# Nanobody side-chain swaps against ParE

A tryptophan on a strand of ParE, the plasmid stabilization system protein from Rhizobiaceae, marked the site studied here, among hydrophobic loop residues and a pair of glutamates. The labels of better or worse binding below rest on computed structures and their computed interfaces, with nothing measured.

Target: MEVVYLPQAVADLRWMRRYYVSIFPQGAKRAREQVVATERLLSGNPHVGEMLGIADVREFPIRRTPFTFIYRIRSERVEILRVWDQRGDPGRFSV

Starting nanobody: QVQLVESGGGLVQAGGSLRLSCAASGSLSIISRLGWYRQAPGKERELVAAIKRSSTRTYYADSVKGRFTISRDNAKNTVYLQMNSLKPEDTAVYYCAAIDVLANKIYWGQGTQVTVSS

This is the structural model for those sequences.
């Protein structure tokens, strides 16, 4: 099943990359590898994520990172809605 | 609209315990997580603990692991933070938070002061 990033998730990935480049450069390669591995897992096993409890949305952690895919299943694709930081950095949440 | 009301803060000696409560009301269907942040003077607000609305999974900051426990009472829409073995560095204003992960939004309570004397 194809994995597609919606616009908000693309922006989240961009923020995640900047975070690793500036704050944790030594973890950047591992983070990229885990993102790709998680994409492959969801492509083959789209129902493995825990239901978020909102509509048909699921979440699945990106291992060895503080980030989680927030996603939904459509007929021919997995749509990534957000790449969310489990640490909940308040600088990320604008009022 | 989401409304959060904290209680249970106060002054306590080091090694003591406090239990914070946060009653949530309003449009809770959009909230994926409830949690506690804290802000010490001159520092940025930081996540202390969070609990998922749809499961029992929890998150804790490393600085509080083993000492703090987050829990919830679904019937009362209330989240709790049991704080044990308190240290002076735990002194902060503690904020209840409701997190809308899809919107990347956080709703804040008014905050409750916790002061740990040595």
């Amino acid at each position: 099943m194809e994995v597609v990033y919606l616009p908000q998730a693309v922006a989240d990935l961009r923020w995640m990359r900047r975070y690793y480049v500036s704050i944790f450069p030594q973890g950047a390669k591992r983070a990229r590898e885990q993102v790709v591995a998680t994409e492959r897992l969801l492509s083959g096993n789209p129902h493995v994520g825990e239901m978020l409890g909102i509509a048909d949305v699921r979440e699945f952690p990106i291992r060895r990172t503080p980030f989680t895919f927030i996603y939904r299943i459509r007929s021919e694709r997995v749509e990534i809605l957000r790449v969310w930081d489990q640490r909940g950095d308040p600088g990320r949440f604008s009022v | 609209q989401v409304q959060l009301v904290e209680s249970g803060g106060g002054l306590v000696q080091a090694g003591g315990s406090l239990r914070l409560s946060c009653a949530a009301s309003g449009s809770l269907s959009i909230i994926s997580r409830l949690g506690w942040y804290r802000q010490a003077p001159g520092k940025e607000r930081e996540l202390v603990a969070a609990i998922k609305r749809s499961s029992t999974r929890t998150y804790y900051a490393d600085s509080v692991k083993g000492r703090f426990t987050i829990s919830r009472d679904n019937a009362k829409n209330t989240v709790y933070l049991q704080m044990n073995s308190l240290k002076p560095e735990d002194t902060a204003v503690y904020y209840c938070a409701a997190i809308d992960v899809l919107a990347n939004k956080i709703y804040w309570g008014q905050g409750t002061q916790v002061t740990v004397s040595s």

Numbering ran sequentially along each chain, with no antibody scheme. Initially, the binder's CDR1 and CDR2 offered basic side chains to target E50 and E59, CDR3 lay against target W84 and F93, and the framework met target G88 and P90. Each candidate was compared with the parent sequence, the best design up to that point. All swaps were in the binder.

## S to H at position 29

Swapping S to H at position 29 was predicted to be neutral, and the parent sequence stayed. Both side chains only grazed target I54, suggesting that this edge of CDR1 contributed little.

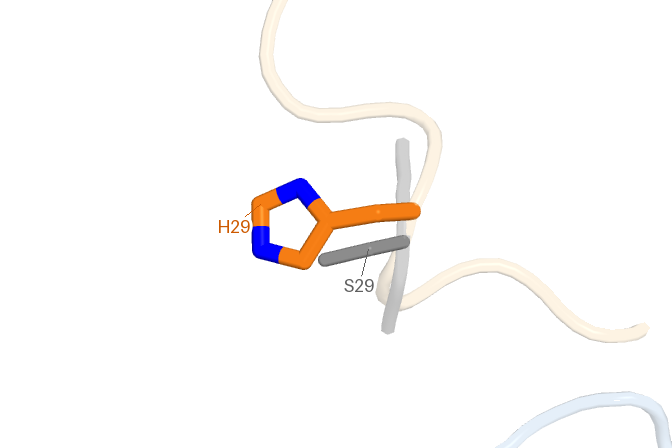
The S to H swap at position 29, with no target residue near enough to draw; close-ups show old side chains in gray, new ones in orange and target residues in blue. The close-ups each come from a single predicted structure, whose polar contacts are dashed; a bond that most other predictions lack is treated as absent in the text.

## I to S at position 31, V to I at 101, I to Q at 106

This candidate was predicted to bind far worse and was dropped. CDR1 position 31 still brushed target I54, while in CDR3, I101 kept target I70 and W84, and Q106 kept target F93. Elsewhere, binder S32, R33 and S55 lost contacts with target L52, W84 and E50, respectively. The loops may have shifted, but no single swap could be blamed.

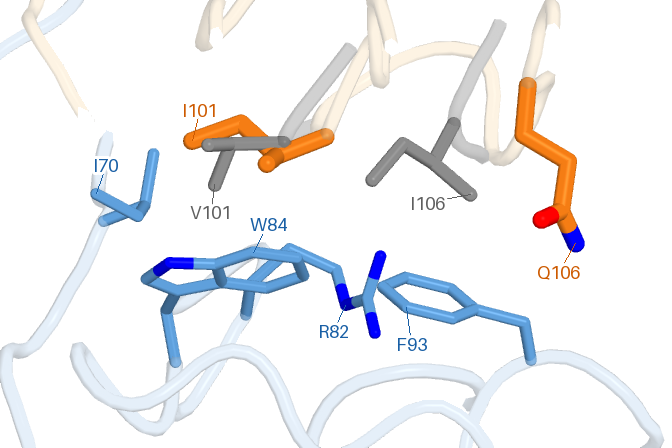
V to I at position 101 and I to Q at 106, with target I70, R82, W84 and F93.

## D to N at position 100

Predicted affinity was higher with D to N at position 100, which entered the parent sequence. Neither CDR3 residue touched the target consistently, although binder Y59 gained packing and a hydrogen bond with target Q86. Removing the charge may have helped indirectly; the local contacts offered no explanation.

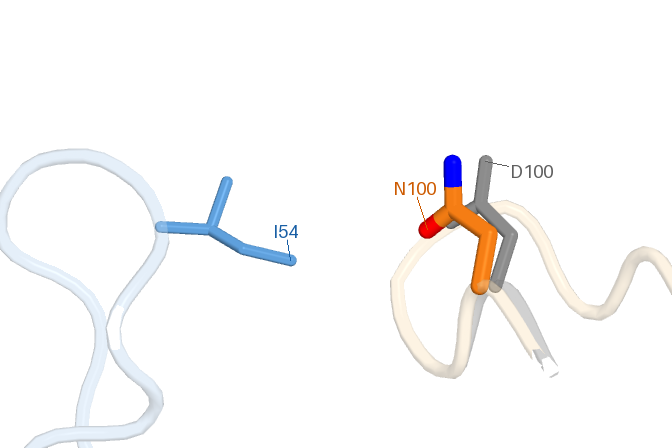
D to N at position 100, near target I54.

## K to R at position 52, N to L at 104

Together these swaps left predicted affinity about level and were not kept. In CDR2, arginine preserved lysine's salt bridges to target E50 and E59. In CDR3, leucine still lay against target R82, traded F93 for W84 and made backbone hydrogen bonds with S94.

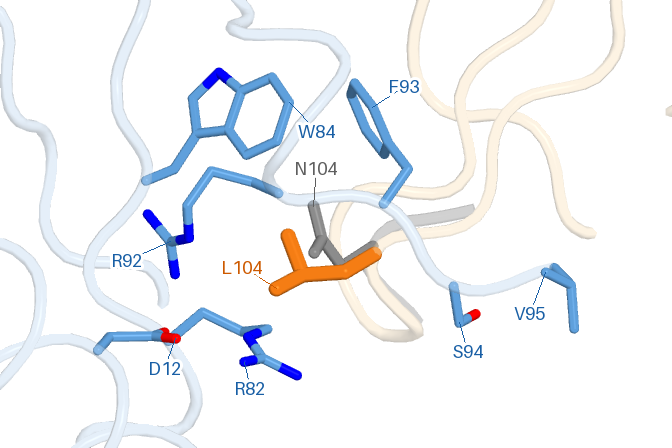
N to L at position 104, with target R82, W84, F93 and S94.

## R to F at position 33, Y to N at 59

The pair was predicted to destabilize the complex and was discarded. Binder R33 had formed a salt bridge with target E59, packed against W84 and hydrogen-bonded to Q86; phenylalanine only skimmed E59 and W84. The shorter N59 in CDR2 nearly lost touch with target Q86. Either loss could have mattered.

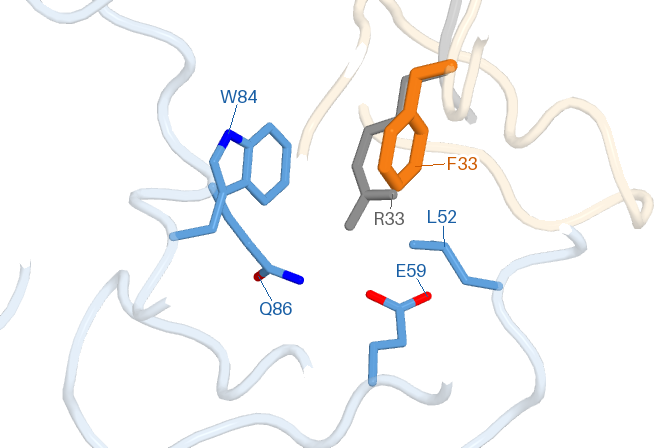
R to F at position 33, with target E59, W84 and Q86.

## K to V at position 52, N to F at 104

This candidate was predicted to bind about as well as the parent sequence, which was retained. Valine gave up both salt bridges to target E50 and E59, while phenylalanine lay against target D12, R82 and W84. Either the aromatic packing compensated, or binder K52 mattered less than its contacts suggested.

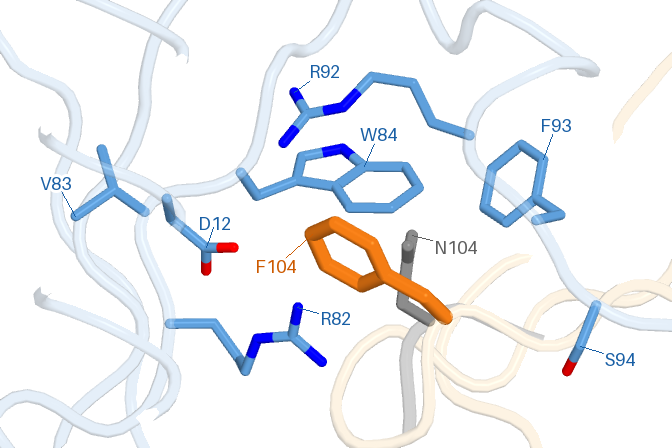
N to F at position 104, with target D12, R82, W84 and S94.

## Y to N at position 59, L to Y at 102

These swaps were predicted to be strongly deleterious and were set aside. Binder Y59 had contacted target Q86, and L102 in CDR3 had rested on target L81, but the candidate could not be docked reliably. Since N59 had previously allowed a defined complex, the bulky tyrosine was the likelier culprit, though it was never tested alone.

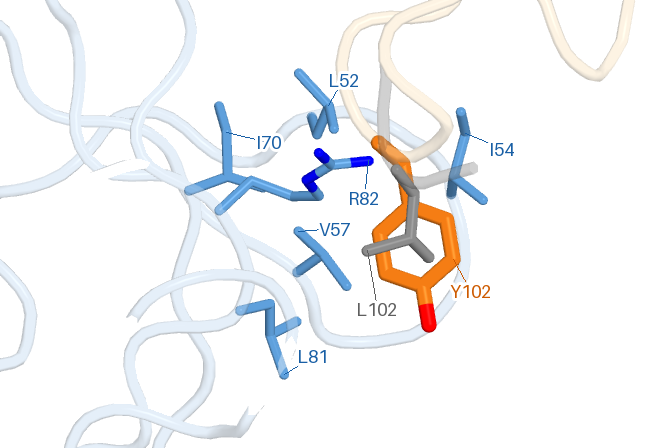
L to Y at position 102, with target V57, I70, L81 and R82.

## S to A at position 54, L to P at 102

This combination was predicted to bind better and became the parent sequence. In CDR2, alanine gave up serine's hydrogen bond to the backbone of target M51. Proline moved the contact at 102 from target L81 to L52 and I54. Its compact ring may have suited that hydrophobic loop and stiffened CDR3, but the two swaps were not separated.

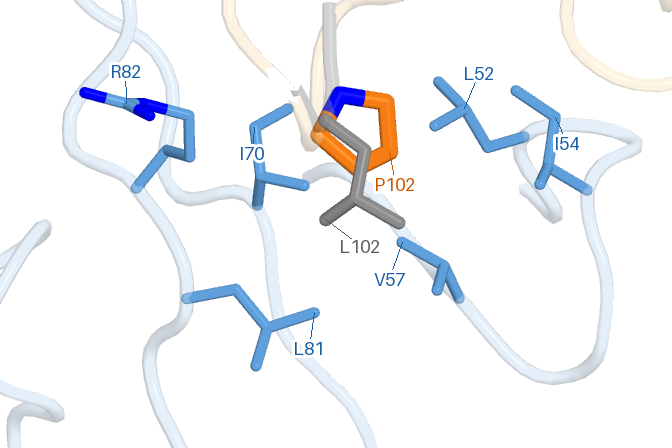
L to P at position 102, with target L52, I54 and L81.

## N to Q at position 104

Lengthening N to Q at position 104 lowered predicted affinity, so asparagine stayed. Glutamine kept target R82 and F93 and added packing on W84 and R92, but lost one hydrogen bond with S94. The contacts did not clearly explain the decline, and size alone seemed insufficient, given the earlier leucine and phenylalanine candidates.

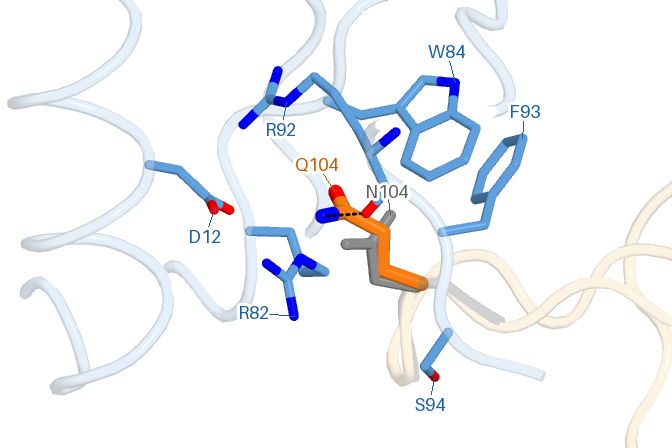
N to Q at position 104, with target R82, W84, R92, F93 and S94.

## V to P at position 101, P to R at 102

Predicted affinity was far lower for this pair, which was abandoned. Binder V101 had covered target I70 and W84, and P102 had covered L52 and I54; afterwards no dependable binding arrangement emerged. Moving the proline could have distorted CDR3, and arginine brought charge to a hydrophobic patch.

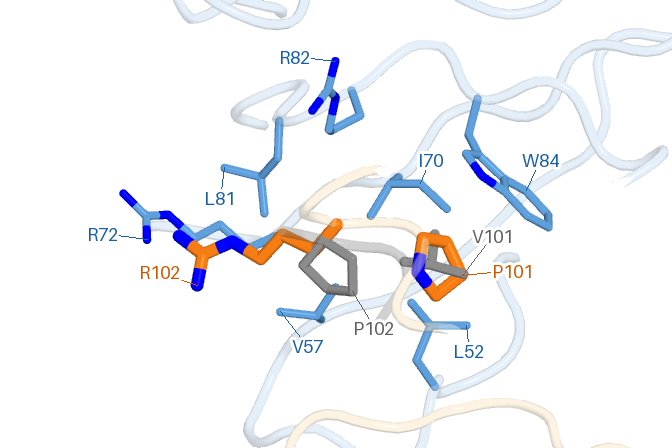
V to P at position 101 and P to R at 102, with target L52, I70 and W84.

## I to E at position 30, T to D at 56

The two acidic swaps were predicted to be neutral, leaving the parent sequence unchanged. CDR1 position 30 remained at the fringe of target I54, and CDR2 position 56 had no lasting contact either way. Both charges probably remained in solvent.

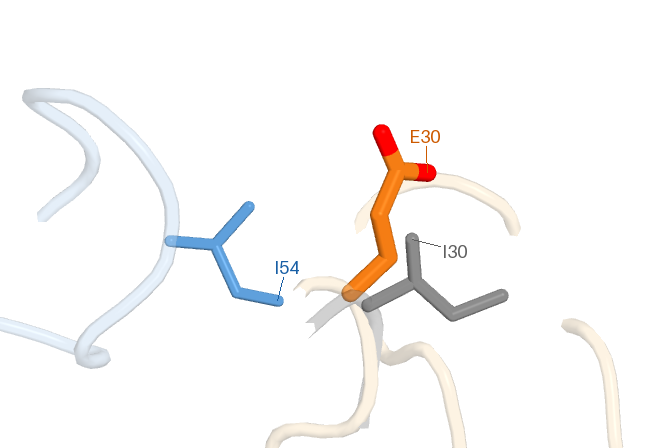
I to E at position 30, beside target I54.

## S to R at position 29, A to G at 54

This candidate was predicted to bind worse and went no further. Arginine only brushed target I54, while glycine lost alanine's light contact with target M51, L52 and G53. Added flexibility in CDR2 was a possible cause, although the arginine could not be excluded.

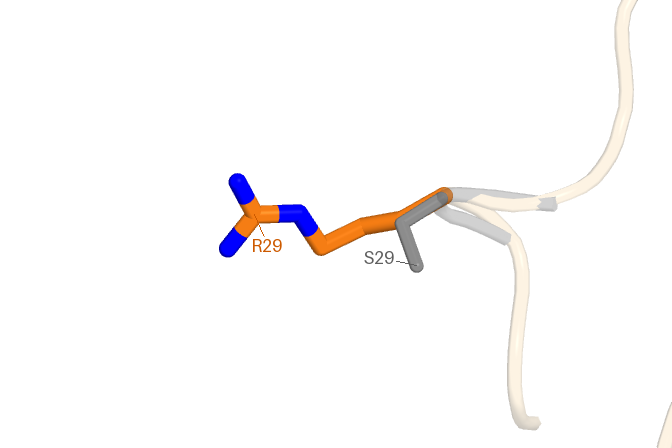
S to R at position 29, with no target residue close enough to draw.

## A to F at position 54, N to T at 104

These swaps were predicted to destabilize the complex severely, and neither was kept. Phenylalanine pressed against target G53, where alanine had hardly touched. Threonine hydrogen-bonded to target R82 and retained F93 and S94, but lost the bond to the R92 backbone. Crowding at 54 or the altered bonding at 104 could have been responsible.

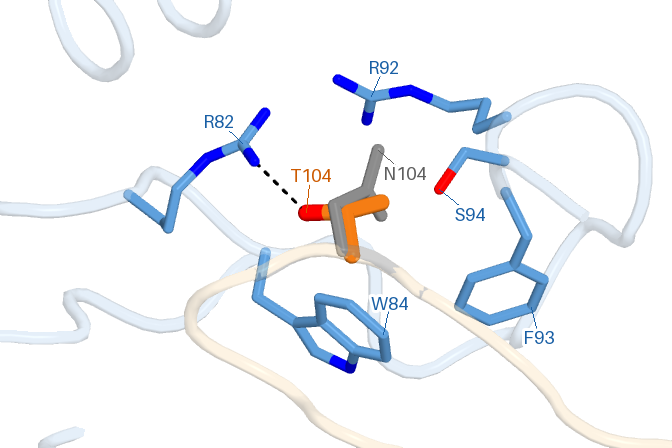
N to T at position 104, with target R82, R92, F93 and S94.

## S to Y at position 32

On its own, S to Y at position 32 was predicted to be highly deleterious and was rejected. Serine had sat against target L52 and I54. Tyrosine reached W84 and hydrogen-bonded to target E59, while binder R33 lost its salt bridge to that glutamate and P102 lost target L52. The ring apparently gained contacts by displacing its neighbours.

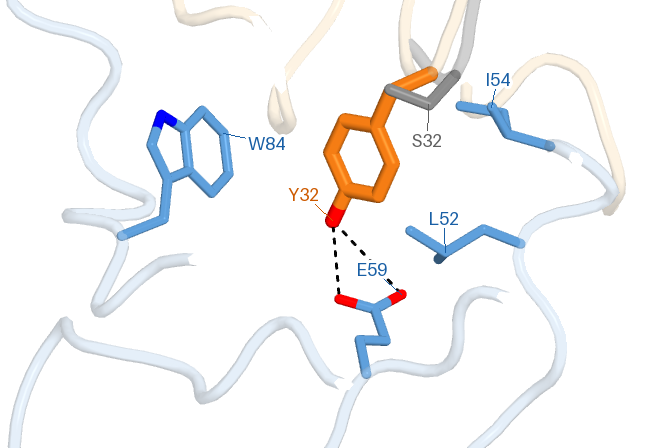
S to Y at position 32, with target L52, I54, E59 and W84.

## S to T at position 32, S to T at 55, T to D at 56

The three swaps were predicted to stabilize the complex and were all carried forward. T32 kept target L52 and I54, its extra methyl plausibly improving the fit. T55 packed against target E50 instead of hydrogen-bonding to it, and binder R57 regained a salt bridge there. D56 stayed clear of the target. Credit could not be divided among them.

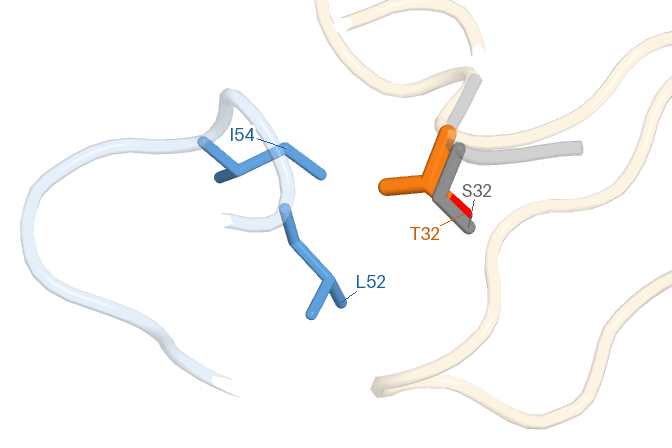
S to T at position 32, with target L52 and I54.

## R to G at position 53, A to S at 54

Predicted affinity was lower with these CDR2 swaps, so the parent sequence stood. Removing binder R53 cost a hydrogen bond to the backbone of target G53. Serine kept alanine's packing on target L52 and added bonds to the M51 and L52 backbone. Losing the arginine may have outweighed them, but serine's own effect was unresolved.

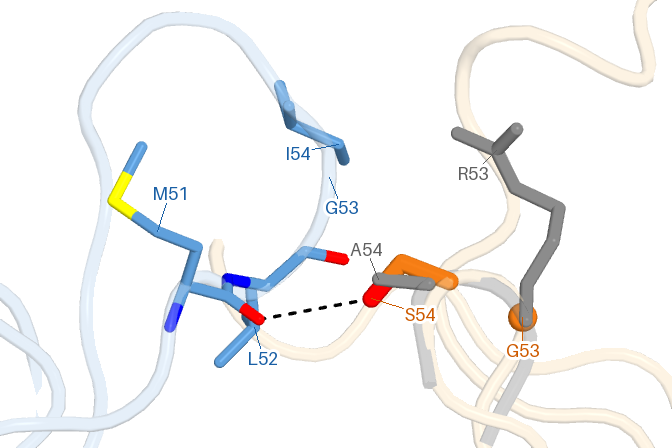
R to G at position 53 and A to S at 54, with target M51, L52 and G53.

## The resulting design and what ParE favored

The best design carried T32, A54, T55, D56, N100 and P102. It was predicted to bind far better than the start, with a confidently modelled interface.

Final nanobody: QVQLVESGGGLVQAGGSLRLSCAASGSLSIITRLGWYRQAPGKERELVAAIKRATDRTYYADSVKGRFTISRDNAKNTVYLQMNSLKPEDTAVYYCAAINVPANKIYWGQGTQVTVSS

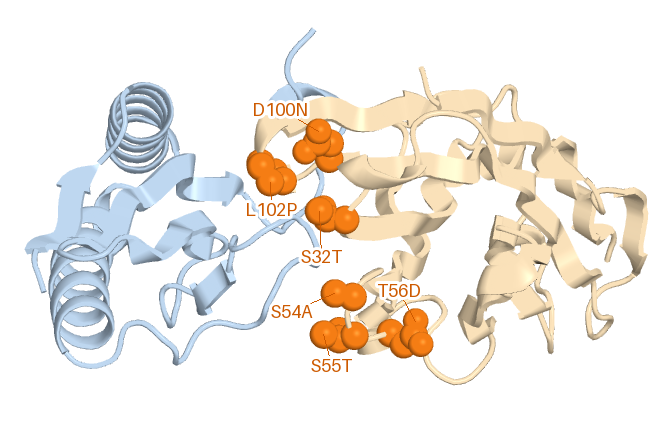
The final complex, with the target in pale blue, the binder in pale orange and side chains that differ from the start as orange spheres.

The predictions favored compact side chains over the target's hydrophobic patch: binder T32 and P102 on L52 and I54, A54 on L52, and V101 on L52, I70 and W84. Basic binder residues R33, K52 and R57 met target E50 and E59, although one candidate lost K52 without predicted cost, and binder R53 held the target backbone.

In CDR3, the models preferred N to D at 100 and N to Q at 104, where the backbone paired with target S94. Binder I99 and I106 covered target F93, while framework Y37, R45 and W108 surrounded target P90.

The predictions argued most directly against a large ring at 32. With less certainty, because the swaps came in combination, they disfavored removing R33 or R53, placing G or F at 54, and putting P at 101 or Y or R at 102.